# Editing a nanobody against a DUF3310 domain-containing protein

Target, a DUF3310 domain-containing protein: MADDPINPKHYAGTECAEIGERLTGNSYQVLKYNWRLGKKDAATIELGKSIWYLDREIELAWAGWRPPTALVLPTDAWFYERYRHRDDHVQAVAINLINWNRHGDRDCLHILRAELTKLHHTLEENN

Starting nanobody, numbered sequentially along the chain: QVQLQESGGGLVQPGGSLRLSCAASGTISSLDLLGWYRQAPGKERELVASIFGPDYKMYAESVEGRFTISRDNVKNTLYLQMNSLKPEDTAMYYCRDFSTDSWGQGTQVTVSS

Structure prediction before any mutation:
């Protein structure tokens, strides 16, 4: 089905699932909470949940585990053409998770973790 | 296939600055996730900065506030501005295009008193 970037036929949950269902379970949870940041619970609470799942993925990666090579992942071009309407934070989270799942490179997780820490600090300062 | 070439490394005193460049000889999409890595002797390679799209920039905690990643799509070049350099920043620095899994050959940065 061709997407219309002006038409909101893709609700937040549906759009998130299109990406998340192709990722590891923890990656999907990280994506989900950043995708809907502040829409269901307070942004600081949702960010905290996101960080918890990211830390779980980091723990597994540090222990030597890597995403399955059989995953059918979005290309960067496919993602950008469909979701460039999303705020930059959501796009950056998604693309880092896609690249973690693509390459198994722990550094994608760590740089994302640093970004989420910075955002959490920013949100607390604006209270 | 993208070929990447780093330049701008060198010897600098603590507190000094360097600007690294990564020139691409092939097509780099404006959509590519790009990054700078470093590897000190005897240590694992680490990602220190990445940029997605026009200007979404992310940094490792160890370089936050001191390093700035940027890209110039007209020149097809990725940059890393490194300020307030410390001896622990001494490493071989590499650029990477994640989308094509392309790497440069590296440029050495040495920070010593």
């Amino acid at each position: 089905m061709a997407d219309d970037p002006i038409n909101p036929k893709h609700y937040a949950g549906t759009e998130c699932a299109e990406i998340g269902e192709r990722l590891t379970g923890n990656s999907y949870q990280v994506l989900k909470y950043n995708w809907r940041l502040g829409k269901k619970d307070a942004a600081t609470i949702e960010l905290g949940k996101s960080i918890w799942y990211l830390d779980r993925e980091i723990e597994l990666a540090w222990a030597g585990w890597r995403p399955p090579t059989a995953l059918v992942l979005p290309t960067d071009a496919w993602f950008y053409e469909r979701y460039r309407h999303r705020d930059d934070h959501v796009q950056a989270v998604a693309i880092n998770l896609i690249n973690w799942n693509r390459h198994g490179d722990r550094d994608c997780l760590h740089i994302l973790r640093a970004e989420l820490t910075k955002l959490h600090h920013t949100l607390e300062e604006n209270n | 296939q993208v070929q990447l070439q780093e330049s701008g490394g060198g010897l600098v005193q603590p507190g000094g600055s360097l600007r690294l460049s990564c020139a691409a000889s092939g097509t780099i999409s404006s959509l590519d996730l790009l990054g700078w890595y470093r590897q000190a002797p005897g240590k694992e390679r680490e990602l220190v900065a990445s940029i997605f799209g026009p200007d979404y920039k992310m940094y490792a905690e160890s370089v936050e506030g001191r390093f700035t990643i940027s890209r110039d799509n007209v020149k097809n070049t990725l940059y890393l501005q490194m300020n307030s350099l410390k001896p622990e920043d001494t490493a071989m620095y590499y650029c990477r295009d994640f989308s094509t899994d392309s790497w440069g050959q590296g440029t050495q940065v040495t920070v010593s008193s």

Every structure here is modeled, and every binding outcome is a prediction drawn from those models, not a measurement.

## Aspartates in CDR2 and CDR3

In round 1, the CDR2 edit D55T gives a poorer predicted binder than the starting design. Binder D55 has no steady contact with the target, yet the threonine variant cannot be placed with confidence. The contacts do not explain the loss, and the starting design remains the running best.

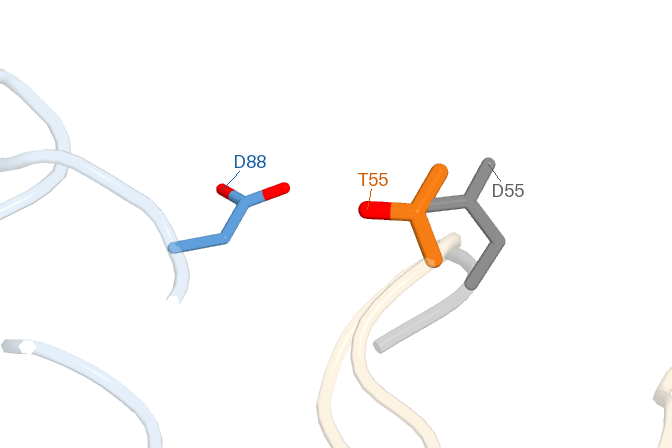
D55T laid onto the earlier pose, with the old side chain in gray, the new one in orange and target D88 in blue. Each close-up shows one of several predicted models, with close polar atoms joined by dashes; the discussion ignores those that don't recur across predictions.

Round 2 makes D101N in CDR3, which is predicted to be deleterious. Binder D101 rests against target H103, while the asparagine variant has no reliable pose. Asparagine keeps roughly the shape of aspartate without its charge, so the negative charge may matter here.

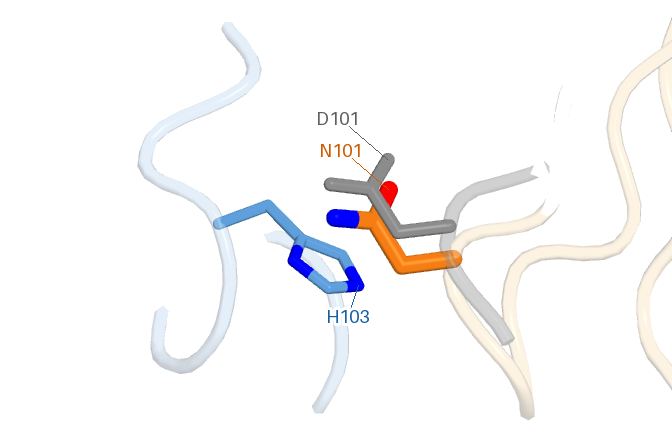
D101N beside target H103.

## CDR1 and CDR3 near target Y80 and H103

Round 3, L31V in CDR1, yields a better predicted binder and becomes the running best. Leucine packs against target Y80, and valine touches both Y80 and A77. The shorter, branched side chain may sit more snugly on this surface. Elsewhere, binder M58 loses its packing with target A92 and N96.

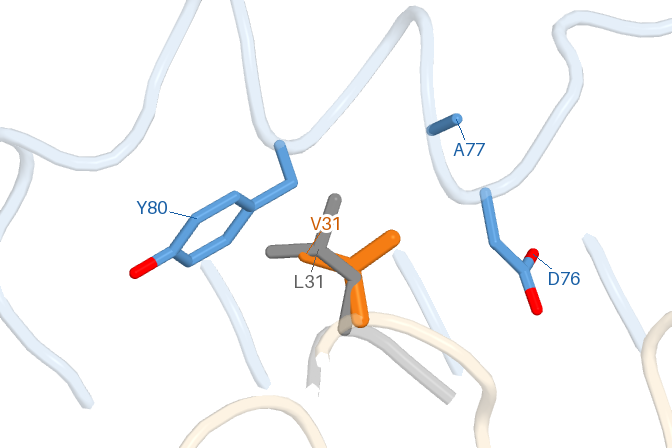
L31V with target D76, A77 and Y80.

In round 4, D101L is predicted to be strongly deleterious. Aspartate packs against target H103, but with leucine the model finds no convincing placement. Both a neutral polar replacement and a hydrophobic one do worse, which suggests that the position favors a carboxylate.

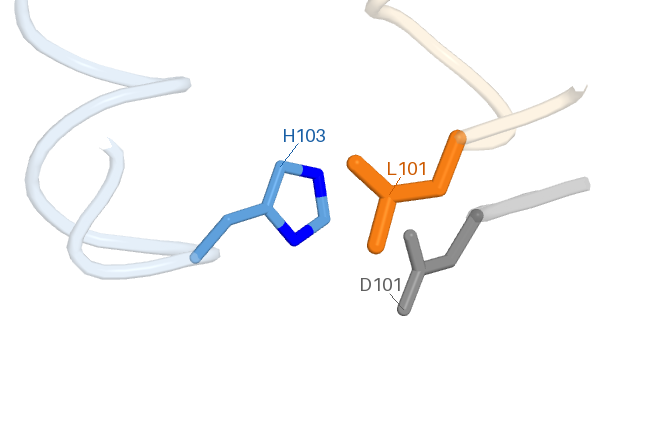
D101L next to target H103.

## CDR2 against the target helices

Round 5 tries F52M, a much poorer predicted binder than the running best. The ring of binder F52 lies against target F79, Y80, Q91 and I95, whereas the methionine variant has no dependable pose. Methionine is also hydrophobic, but its flexible chain probably cannot replace a broad, rigid ring bridging the helices.

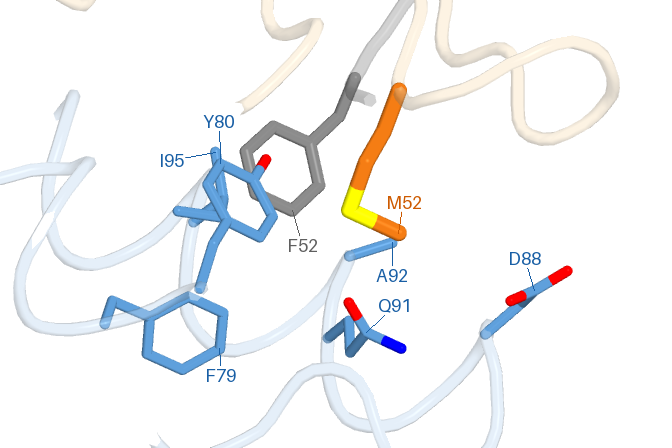
F52M among target F79, Y80, Q91 and I95.

M58E, in round 6, is predicted to be highly deleterious. Binder M58 packs against target I111 and E115, and with glutamate the complex becomes uncertain. A likely reason is that a negative charge suits neither the nonpolar isoleucine nor the acidic E115.

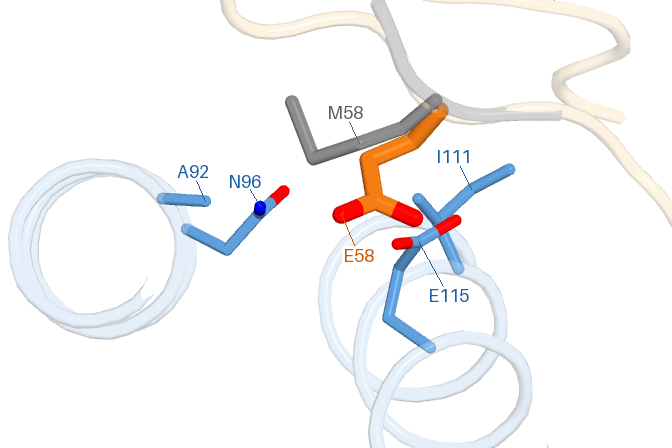
M58E laid onto the earlier pose, with target A92, N96, I111 and E115.

## The surface around target D76, N99 and I111

Round 7 introduces S99N in CDR3, and the result is a far better predicted binder. Serine hydrogen-bonds to target D76. Asparagine keeps that bond, packs against D76 and adds a hydrogen bond to the target's own N99. Its longer amide, both donor and acceptor, plausibly bridges the two sites.

The pose also shifts, so the gain may not be purely local. Binder V31 picks up target D76 and F79, and binder Y37 moves its hydrogen bond from target D105 to D107. Binder L33 stops packing against target N99, and binder E44 loses its salt bridge to target R106. The running best now carries L31V+S99N.

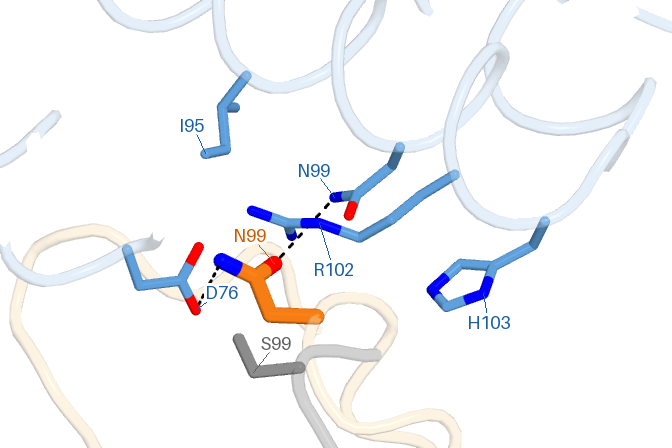
S99N with target D76, I95, N99, R102 and H103.

With L33V in round 8, the nanobody is a much poorer predicted binder. Binder L33, in CDR1, only grazes target N96, N99, C108 and I111, yet the valine variant cannot be docked confidently. Such light contacts hardly explain so large a loss, though leucine may fill space or support the loop.

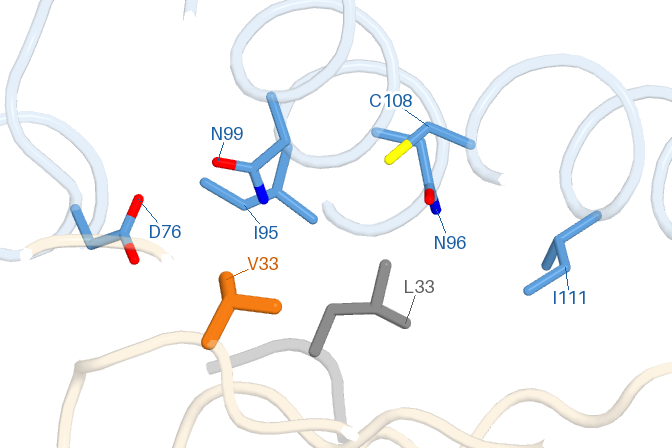
L33V facing target N96, N99, C108 and I111.

Round 9, S50A in CDR2, is predicted to be strongly deleterious. Binder S50 sits against target I111, and no trustworthy pose emerges with alanine. Only the hydroxyl is removed, so it may contribute to the fit or hold neighboring binder residues in place.

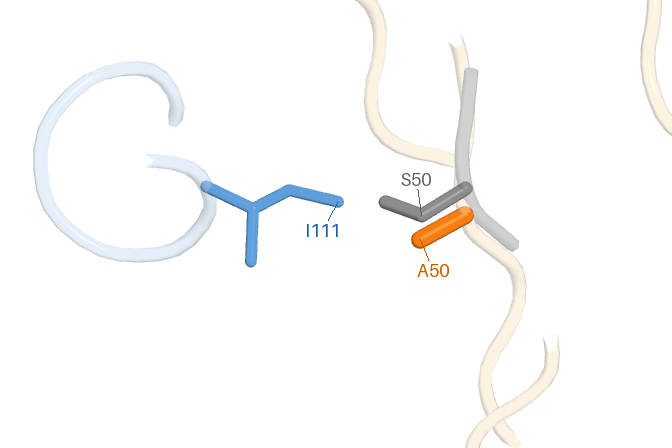
S50A beside target I111.

## CDR3 and CDR1 at the interface edge

In round 10, T100K is predicted to be beneficial. Neither threonine nor lysine makes a lasting contact with the target from this CDR3 position, so the contacts leave the gain unexplained. The edit is kept, and the running best becomes L31V+S99N+T100K.

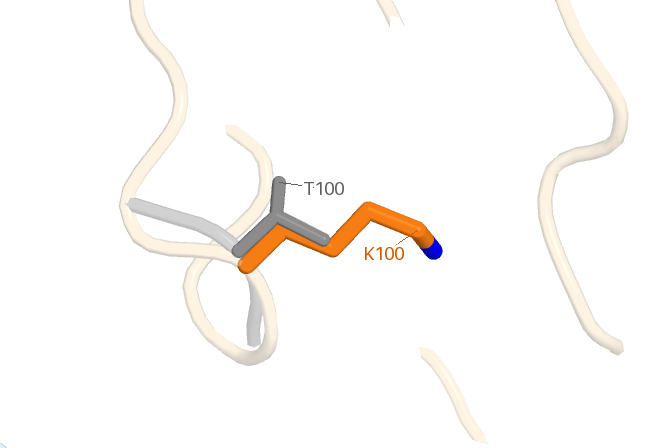
T100K, with no target residue close enough to be drawn.

Round 11 makes D32T in CDR1, which is predicted to be neutral. Binder D32 lies near the like-charged target D76, while threonine has no steady partner. Binder V31 gains packing with target I95, and binder N99 gains backbone hydrogen bonds with target R102 and H103. Removing an apparent repulsion and adding contacts brings no clear advantage, and the edit is not carried forward.

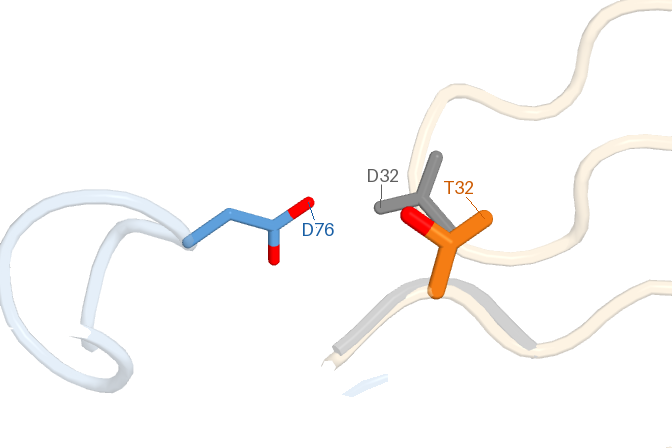
D32T near target D76.

## CDR2 and CDR1 near target E115 and Y80

M58W, in round 12, gives a poorer predicted binder. In the running best, methionine packs against target I111 and A114, whereas tryptophan meets I111 and E115 in a shifted pose. Binder V31 gains target A77, and binder L33 gains a backbone hydrogen bond to target D76 and packing with target N99. However, binder V31, S50 and F52 lose target F79, I111 and Q91, respectively. The bulky indole seems to push the interface out of register.

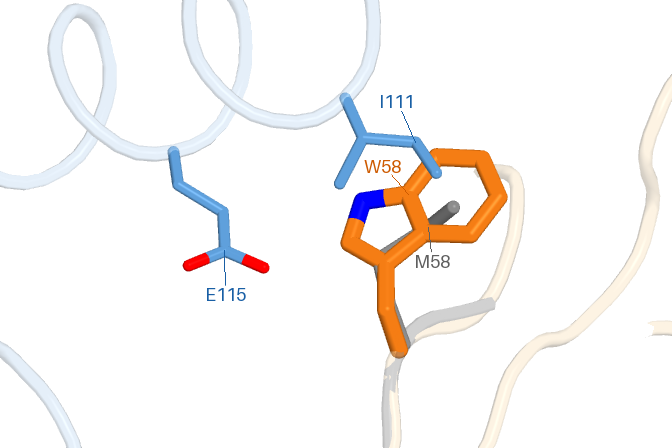
M58W with target I111 and E115, the old binder laid onto the new pose.

Round 13 puts S29W into CDR1 and is predicted to be highly deleterious. Serine just brushes target Y80, and tryptophan finds no stable contact despite its size. Binder Y37 and S50 also lose their packing with target D107 and I111, respectively, which hints that the large ring disturbs how the nanobody sits.

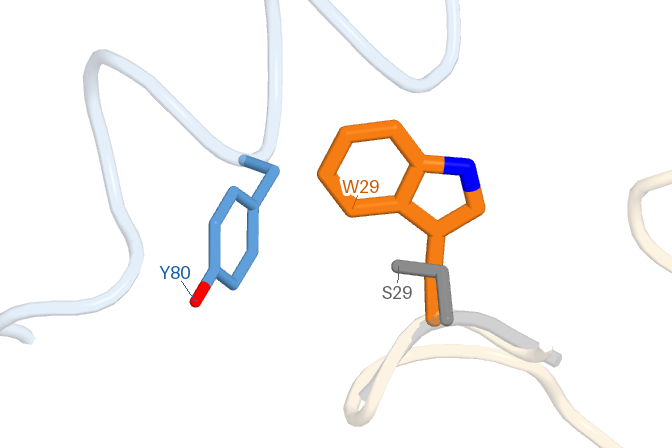
S29W near target Y80.

In round 14, K57H in CDR2 leaves predicted binding about the same, and the running best keeps its lysine. Both residues form a backbone hydrogen bond with target K118. A main-chain contact can survive a change of side chain, which probably explains the tolerance.

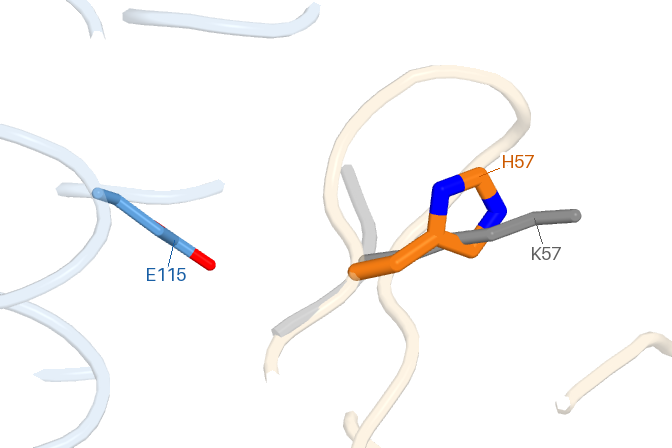
K57H shown with target E115.

## CDR3 against target C108 and I111

Round 15, F98K, produces a far poorer predicted binder. Binder F98 makes a backbone hydrogen bond to target H103 and packs against C108 and I111. Lysine only skims target N96, N99, H103 and C108. The pose shifts, and binder S50 and M58 lose target I111 and A114, respectively. A flexible, charged chain appears ill suited to this nonpolar patch.

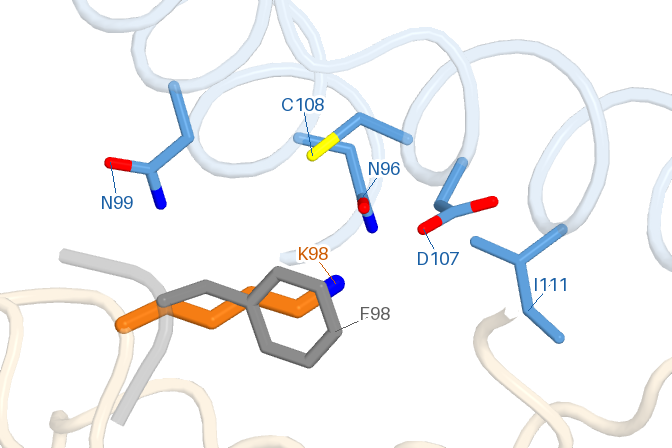
F98K among target N96, N99, D107, C108 and I111.

In round 16, F98H is predicted to be deleterious. Histidine retains the backbone bond to target H103 and the packing with C108, but loses I111. Binder R96 gains a salt bridge to target D107 and binder N99 a backbone bond to target H103, while binder D101 comes near the like-charged target D105. The loss is smaller than with lysine, suggesting that a polar ring preserves part of what phenylalanine provides.

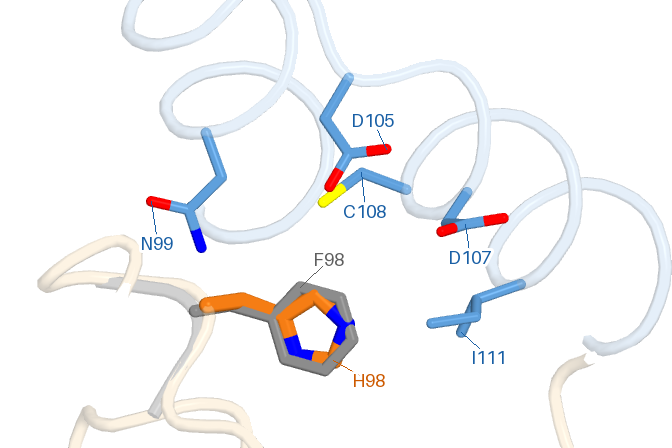
F98H with target N99, D105, D107, C108 and I111.

## The whole interface

The best design overall is L31V+S99N+T100K, a far better predicted binder than the start, with a confidently modeled interface.

Final sequence: QVQLQESGGGLVQPGGSLRLSCAASGTISSVDLLGWYRQAPGKERELVASIFGPDYKMYAESVEGRFTISRDNVKNTLYLQMNSLKPEDTAMYYCRDFNKDSWGQGTQVTVSS

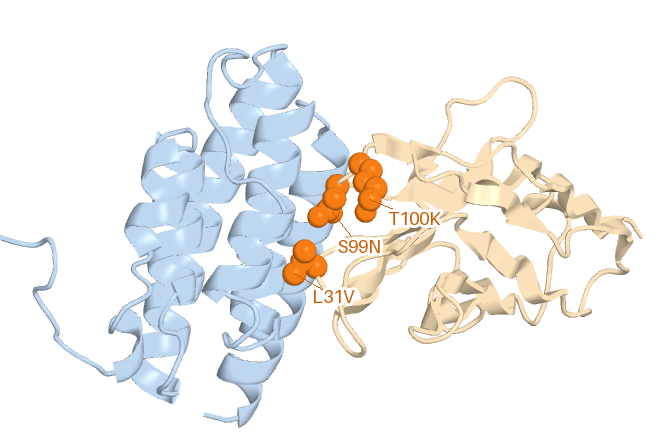
The final complex, with the target in pale blue, the binder in pale orange and the side chains that differ from the start as orange spheres.

The predictions favor closely fitted hydrophobic side chains across the target's helices. Binder F52 covers target Q91, A92 and I95, binder F98 covers target C108 and I111, and the compact binder V31 meets target D76, F79 and Y80. Binder L47, S50 and M58 also gather around target I111, and leucine is preferred to valine at binder position 33.

Among polar residues, the predictions favor an amide at binder position 99, reaching target D76 and N99, and aspartate at 101, beside target H103. Lysine is preferred to threonine at 100, for no evident contact reason. Binder Y37, Y56 and R96 engage target D107, E115 and D105, respectively, although no round tests them or binder L47.

The predictions disfavor replacing the binder's phenylalanines at 52 and 98, putting negative charge at 58, adding tryptophan's bulk at 29 or 58, and removing the hydroxyl at 50 or the aspartates at 55 and 101. Little contact with the target does not mean that a position is free to change.